User: The target is a UPF0033 domain-containing protein, or possibly one domain of it: MVDSSSPLNGVRGKAEQAHRIVDCIGLYCPVPVLNTRQEMDKLAVGEILEVLADDPAAEEDLKAWAKRSGQRILETETTGEGMRFLIKKQK

The starting design is a nanobody of 121 residues: EVQLVESGGRLVRTGGSLRLSCAASGRSISDFIMGWFRQAPGKEREVVAAITGDGSETWHADFVKGRFTISRDNAKNTVYLQMNSLKPEDTAVYYCAAMLTTSTGKVKTYWGQGTQVTVSS

The predicted pose of the binder on its target:
């Protein structure tokens, strides 16, 4: 007899998962970008850091830092508490 | 636990210089982001400068850029703020802060008791 699998049992759309998180909610420039840099230094190449921040300046600061340092922002998401970033260590 | 004790705050004239120190004890601060914050009467506490654990990156607020310099000496477990070209608006209590990201991702902040800087005209 043929058994069919429901799409509800299938793989979801998100493929990337963070290896480390830094939660900077309630913290202001420059704390989110400095903590991000320091936590990124603890990762191996290819690993992903999740960053949470609610400082309006954090997105621009993190984008500038990622470009300057050669790291790759995989996701930027607006959340109920602020913003969420997934950043992959490239080098 | 880390304890932070600021020192060096005093009365100085406009245009003067002052060096603040923050001595840490209980634990090495080499893994901590260190910062200087200040709070003037009736105002919110604001970040003045910050430095990464290994000292490789510093940040300074625009209102102190070119005048203040944060530095650290991990061998002495101490952080410094060199303050030049002081202005009356720099009058505040200055606080040292140590920030560490815990294993859950939360940033834990430890504060000193503060040191008063007063800049007279």
């Amino acid at each position: 007899m043929v058994d069919s699998s429901s799409p509800l049992n299938g793989v979801r759309g998100k493929a990337e998962q963070a290896h480390r998180i830094v939660d900077c909610i309630g913290l202001y420039c420059p704390v989110p970008v400095l903590n991000t840099r320091q936590e990124m230094d603890k990762l191996a190449v290819g690993e992903i850091l999740e960053v949470l921040a609610d400082d309006p300046a954090a997105e621009e600061d993190l984008k500038a830092w990622a470009k300057r340092s050669g790291q790759r922002i995989l996701e930027t998401e607006t959340t109920g508490e602020g913003m969420r970033f997934l950043i992959k260590k490239q080098k | 636990e880390v304890q932070l004790v600021e020192s060096g705050g005093r009365l100085v004239r406009t245009g003067g210089s002052l060096r603040l120190s923050c001595a840490a004890s209980g634990r090495s601060i080499s893994d901590f982001i260190m910062g200087w914050f200040r709070q003037a009467p009736g105002k919110e506490r604001e970040v003045v400068a910050a430095i990464t654990g290994d000292g490789s990156e510093t940040w300074h607020a625009d209102f102190v850029k070119g005048r203040f310099t944060i530095s650290r000496d991990n061998a002495k477990n101490t952080v410094y703020l060199q303050m030049n070209s002081l202005k009356p608006e720099d009058t505040a209590v200055y606080y040292c802060a140590a920030m560490l990201t815990t294993s859950t991702g939360k940033v834990k902040t430890y504060w000193g008791q503060g040191t008063q800087v007063t800049v007279s005209s």

How does it sit on the target?

Model: Every structure and effect here comes from a computed prediction of the interface, with nothing measured in a lab. Residues are numbered sequentially along each chain, not by an antibody scheme.

The binder's three CDR loops gather around a target helix. In CDR1, Ile33 rests against target Leu34, Asn35 and Gln38. In CDR2, Glu57 forms salt bridges with target Arg37 and Arg68, while Trp59 joins framework Val47 against target Pro30. CDR3 contacts target Val31 and Asn35 and reaches a neighbouring strand, where binder Gly105 pairs backbone to backbone with target Asp23.

User: Take the best design so far as the baseline each time. True or false: Met99Leu would cost the binder some of its predicted binding.

Model: False; binding is predicted to be retained. In CDR3, methionine and leucine both lie against target Val31, so one medium-sized hydrophobic side chain appears to stand in for the other.

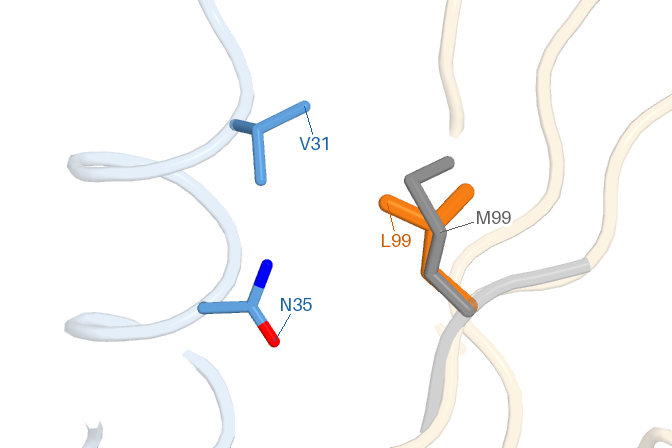
Met99Leu is shown with the old side chain in gray, the new one in orange, and target Val31 and Asn35 in blue. In every panel, a dashed line is a polar contact in that particular model; the discussion ignores those that don't recur across predictions.

User: Evaluate the effect of Phe32Met on the binder's modelled affinity.

Model: No discernible effect is predicted. This CDR1 residue only grazes target Gln38 in either form, which suggests that the aromatic ring contributes little to the interface.

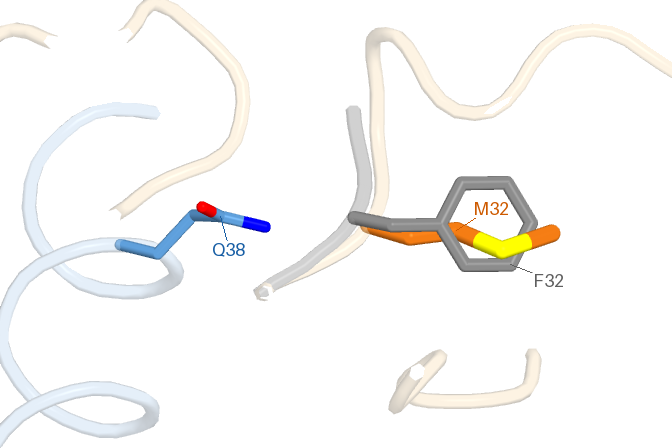
Phe32Met is shown beside target Gln38.

User: Is the Thr101Arg mutant expected to bind more tightly than the baseline?

Model: No; predicted binding is far weaker. Thr101 in CDR3 fits against target Val22 and Glu39 and hydrogen-bonds to target Asn35. The mutant cannot be placed reliably on the target, so its contacts are unknown. A long, charged side chain probably does not fit where the small threonine sits between strand and helix.

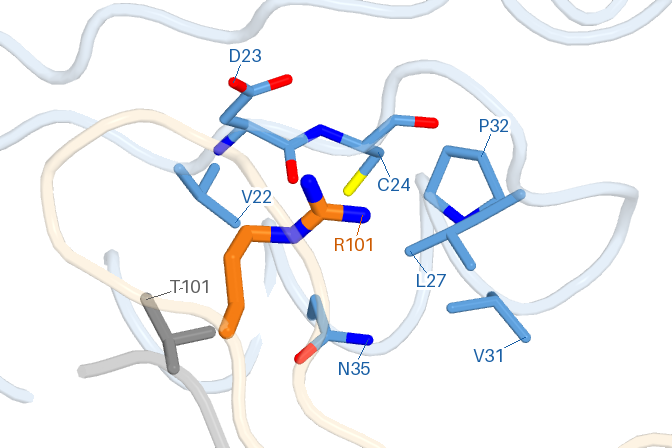
Thr101Arg is laid onto the baseline's pose, among target residues including Val22, Leu27, Val31 and Asn35.

User: True or false: Asp31Asn would weaken the computed binding.

Model: False; computed binding holds. This CDR1 residue hydrogen-bonds to target Gln38 through the backbone, and asparagine keeps that bond. The negative charge seems dispensable.

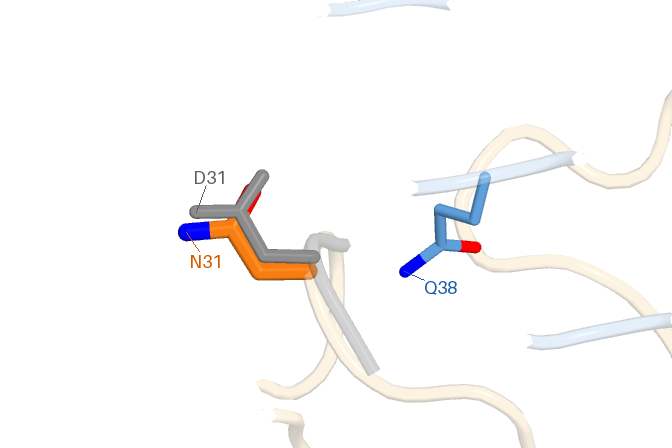
Asp31Asn is shown beside target Gln38.

User: What does Val107Ile do to predicted affinity?

Model: It makes no discernible difference to the prediction. Val107 in CDR3 nestles against target Leu27 and Asn35. Isoleucine keeps both contacts and also reaches target Val22, so there appears to be room for an extra carbon but no reward for it.

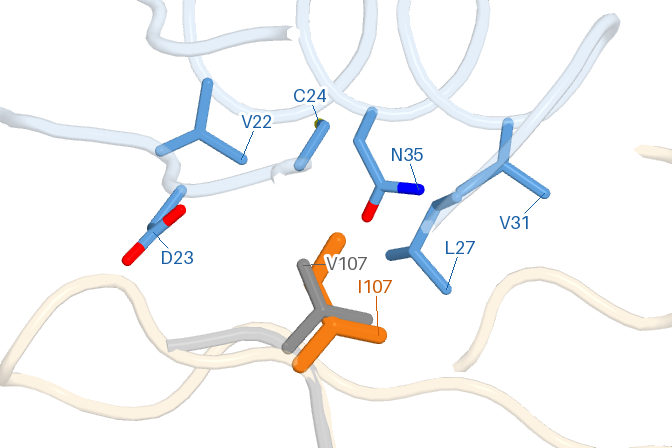
Val107Ile is shown with target residues including Val22, Leu27 and Asn35.

User: Does the Ser28Thr mutant bind more tightly than the baseline in the predictions?

Model: No, predicted binding is essentially unchanged. Neither serine nor threonine makes a lasting contact with the target from this CDR1 position, so the added methyl group has little to act on.

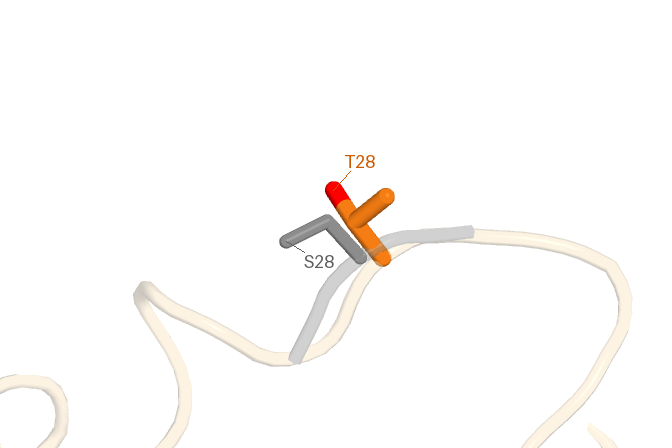
Ser28Thr is shown with no target residue close enough to be drawn.

User: True or false: Thr101Leu would cost the binder some predicted binding.

Model: False; binding is expected to be retained. Leucine gives up the hydrogen bond to target Asn35 but still lies against target Val22 and Glu39. That bond therefore seems replaceable, and the trouble with arginine more likely comes from its length or charge than from losing the hydroxyl.

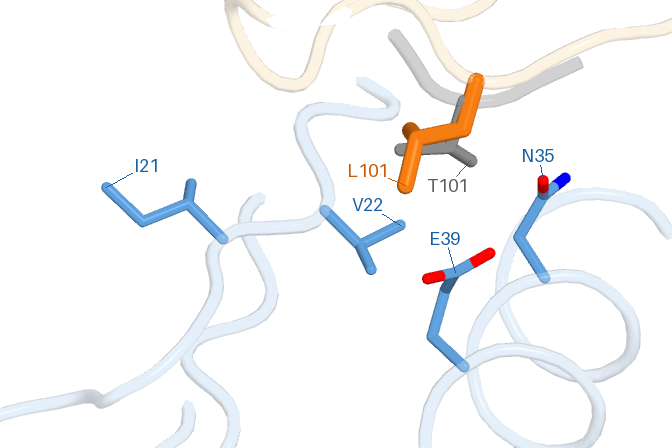
Thr101Leu is shown with target Ile21, Val22, Asn35 and Glu39.

User: Evaluate the effect of Lys106His on computed affinity.

Model: Computed affinity stays about the same. Lys106 in CDR3 leans on target Asp23 and forms a salt bridge with it, whereas histidine holds no consistent contact. A salt bridge can be worth little when water competes for both charges, which may be the case here.

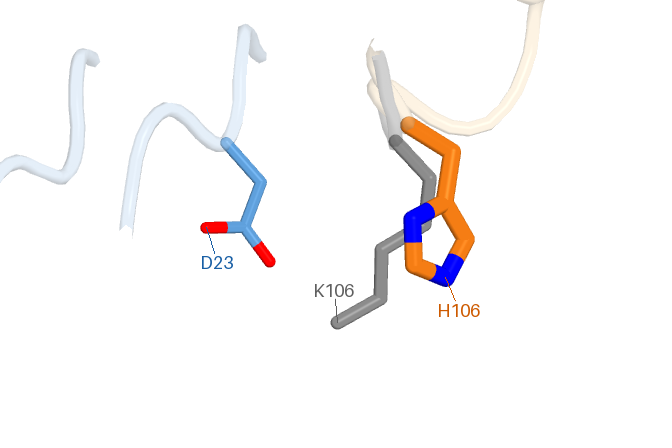
Lys106His is shown beside target Asp23.

User: Is the Val107Asp mutant predicted to hold the target more tightly than the baseline?

Model: No; it is predicted to bind far more weakly. Valine offers a nonpolar surface to target Leu27, and with aspartate no dependable arrangement of the complex emerges. Since isoleucine is tolerated, the likely cause is the cost of stripping water from a charged group to set it against a hydrophobic patch.

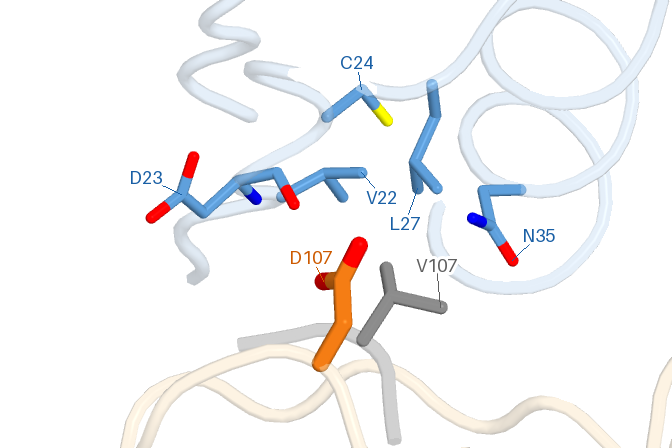
Val107Asp is shown with target residues including Asp23, Leu27 and Asn35.

User: True or false: Ile33Val would lose some of the modelled binding.

Model: False; it gains modelled binding and becomes the baseline. Valine touches the same target residues from CDR1 as isoleucine does, namely Leu34, Asn35 and Gln38. Elsewhere, binder Glu57 stops packing against target Arg37. The shorter side chain may let the helix settle more comfortably, but the contacts alone do not explain the gain.

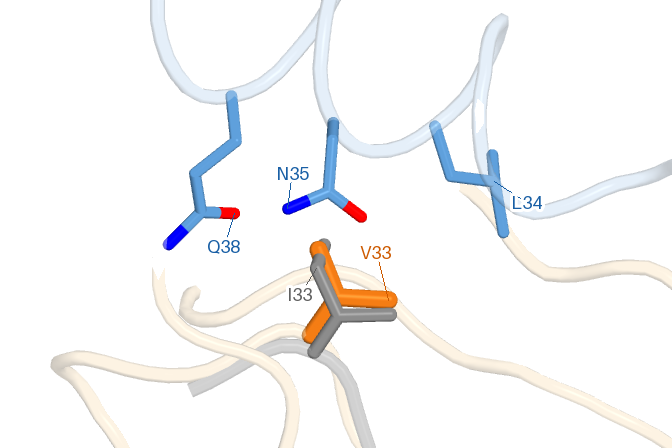
Ile33Val is shown with target Leu34, Asn35 and Gln38.

User: How does adding Ser56Tyr affect predicted affinity?

Model: Predicted affinity increases, and the baseline now carries Ile33Val/Ser56Tyr. Ser56 in CDR2 hydrogen-bonds to target Arg37. Tyrosine only brushes that arginine, but binder Thr52 picks up a hydrogen bond to it. The benefit may thus be indirect, arising from a different arrangement of CDR2 around the arginine.

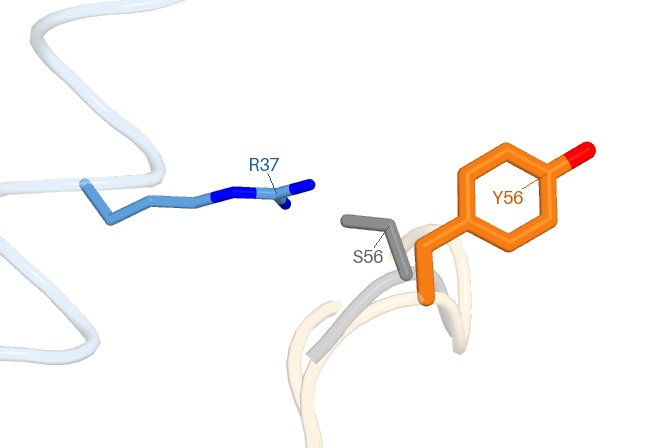
Ser56Tyr is shown beside target Arg37.

User: Should the Thr52Arg mutant be expected to bind more tightly than this baseline?

Model: No; its predicted binding is far weaker, so threonine stays. Thr52 in CDR2 touches target Leu34 as well as bonding to target Arg37. Arginine contacts target Leu34, Arg37 and Gln38 and forms a salt bridge with target Asp41, but it also brings a positive charge close to that of Arg37.

Binder Asp54 gains contact with target Gln38 yet loses a salt bridge to target Arg37, and binder Glu57 loses its bridge to target Arg68. Repulsion and crowding plausibly disturb the charge network by more than the new contacts repay.

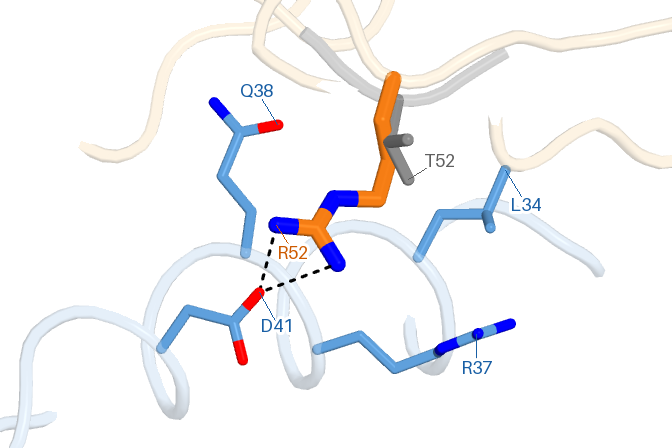
Thr52Arg is shown with target Leu34, Arg37, Gln38 and Asp41.

User: True or false: Asp31Lys would cost the binder some computed binding.

Model: True, computed binding falls, and the replacement is dropped. The backbone hydrogen bond to target Gln38 survives, so the contacts do not account for the loss. As neutral asparagine is tolerated in the starting design, lysine's positive charge or its length may be unwelcome.

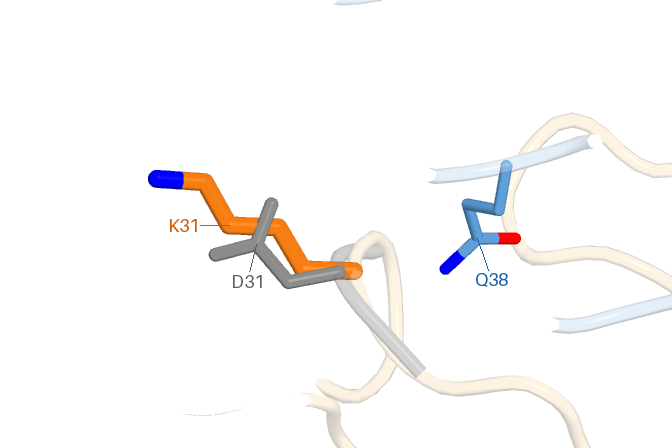
Asp31Lys is shown beside target Gln38.

User: Evaluate the effect of Met99Phe on modelled affinity.

Model: Modelled affinity increases, and the replacement joins the baseline. Phenylalanine keeps the contact with target Val31, and a backbone hydrogen bond to target Asn35 appears. Leucine brings no gain here in the starting design, so the broad, rigid ring may seat CDR3 better than an aliphatic chain, although the two are compared in different backgrounds.

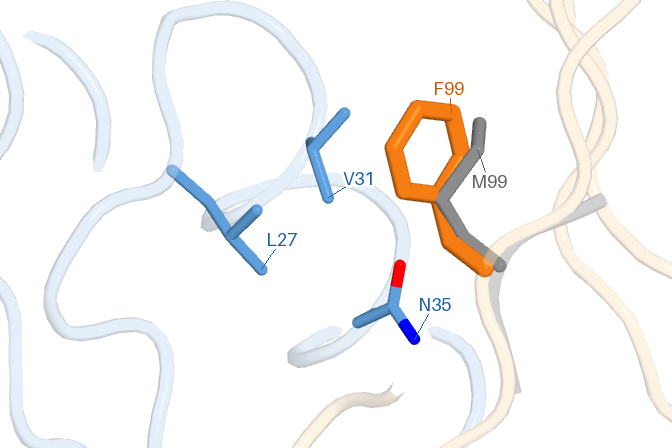
Met99Phe is shown with target Leu27, Val31 and Asn35.

User: With Phe99 in the binder, does Val107Ile give tighter predicted binding than the baseline?

Model: No, predicted binding is essentially unchanged, and valine remains. Both residues lie against target Leu27 and Asn35. Isoleucine adds contact with target Cys24 but lacks the backbone pairing that valine now has with target Asp23, so the changes may offset each other.

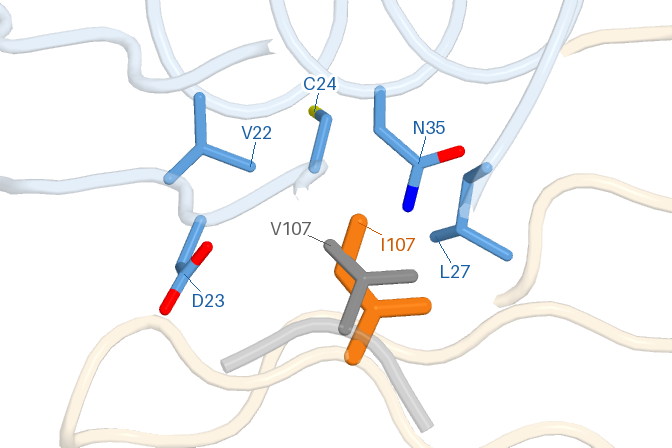
Val107Ile is shown with target residues including Asp23, Cys24, Leu27 and Asn35.

User: True or false: Leu100Asn would reduce the expected binding.

Model: False; expected binding is about the same, and the baseline stands. Leu100 in CDR3 scarcely reaches target Asn35, and asparagine has no persistent contact. A salt bridge appears between binder Asp31 and target Lys42, without a clear benefit.

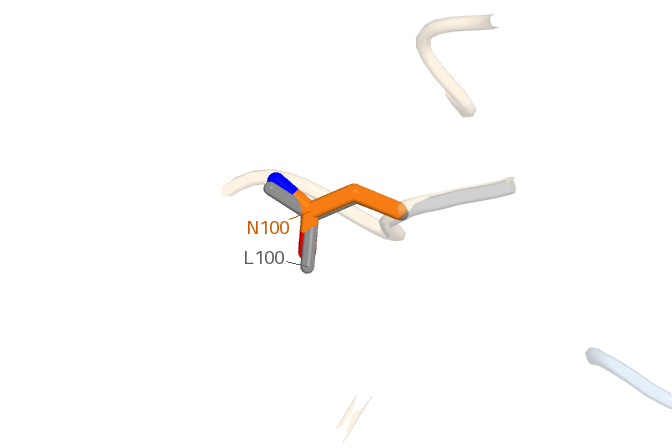
Leu100Asn is shown with no target residue near enough to be drawn.

User: Which design comes out best overall?

Model: The Ile33Val/Ser56Tyr/Met99Phe mutant ranks far above the start, and its interface is predicted with confidence: EVQLVESGGRLVRTGGSLRLSCAASGRSISDFVMGWFRQAPGKEREVVAAITGDGYETWHADFVKGRFTISRDNAKNTVYLQMNSLKPEDTAVYYCAAFLTTSTGKVKTYWGQGTQVTVSS

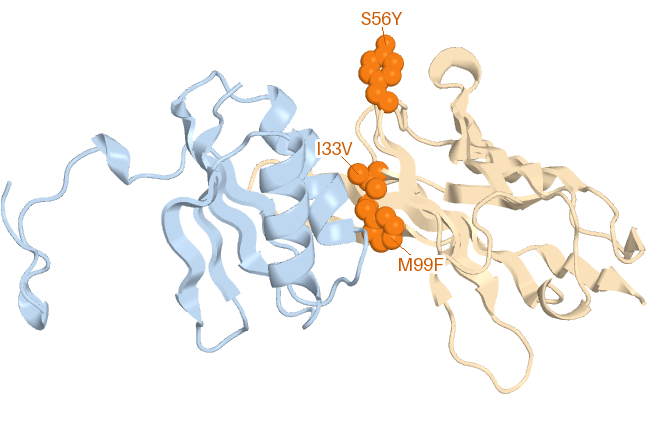
The whole final complex is shown with the target in pale blue, the binder in pale orange, and the side chains that differ from the start as orange spheres.

User: What does this target want from a binder?

Model: The predictions favor closely fitted nonpolar side chains along the target helix: a compact valine at binder position 33 against target Leu34 and Asn35, and an aromatic ring at 99 against target Val31. Binder position 107 suits valine or isoleucine beside target Leu27, while 101 accepts a modest, uncharged threonine or leucine. Binder Val47 and Trp59 cover target Pro30, though no mutant tests them.

Around target Arg37, the favored design is polar and acidic, with a hydrogen bond from binder Thr52 and salt bridges from Asp54 and Glu57. Tyrosine is preferred to serine at binder position 56, perhaps indirectly. Backbone hydrogen bonds complete the interface, from binder Asp31 and Gly53 to target Gln38 and from binder Gly105 and Val107 to target Asp23.

Binder positions 28, 32, 100 and 106 are indifferent to the replacements tried. What the predictions disfavor is new charge within the contact surface, above all arginine at binder position 52 or 101 and aspartate at 107, and less severely lysine at 31.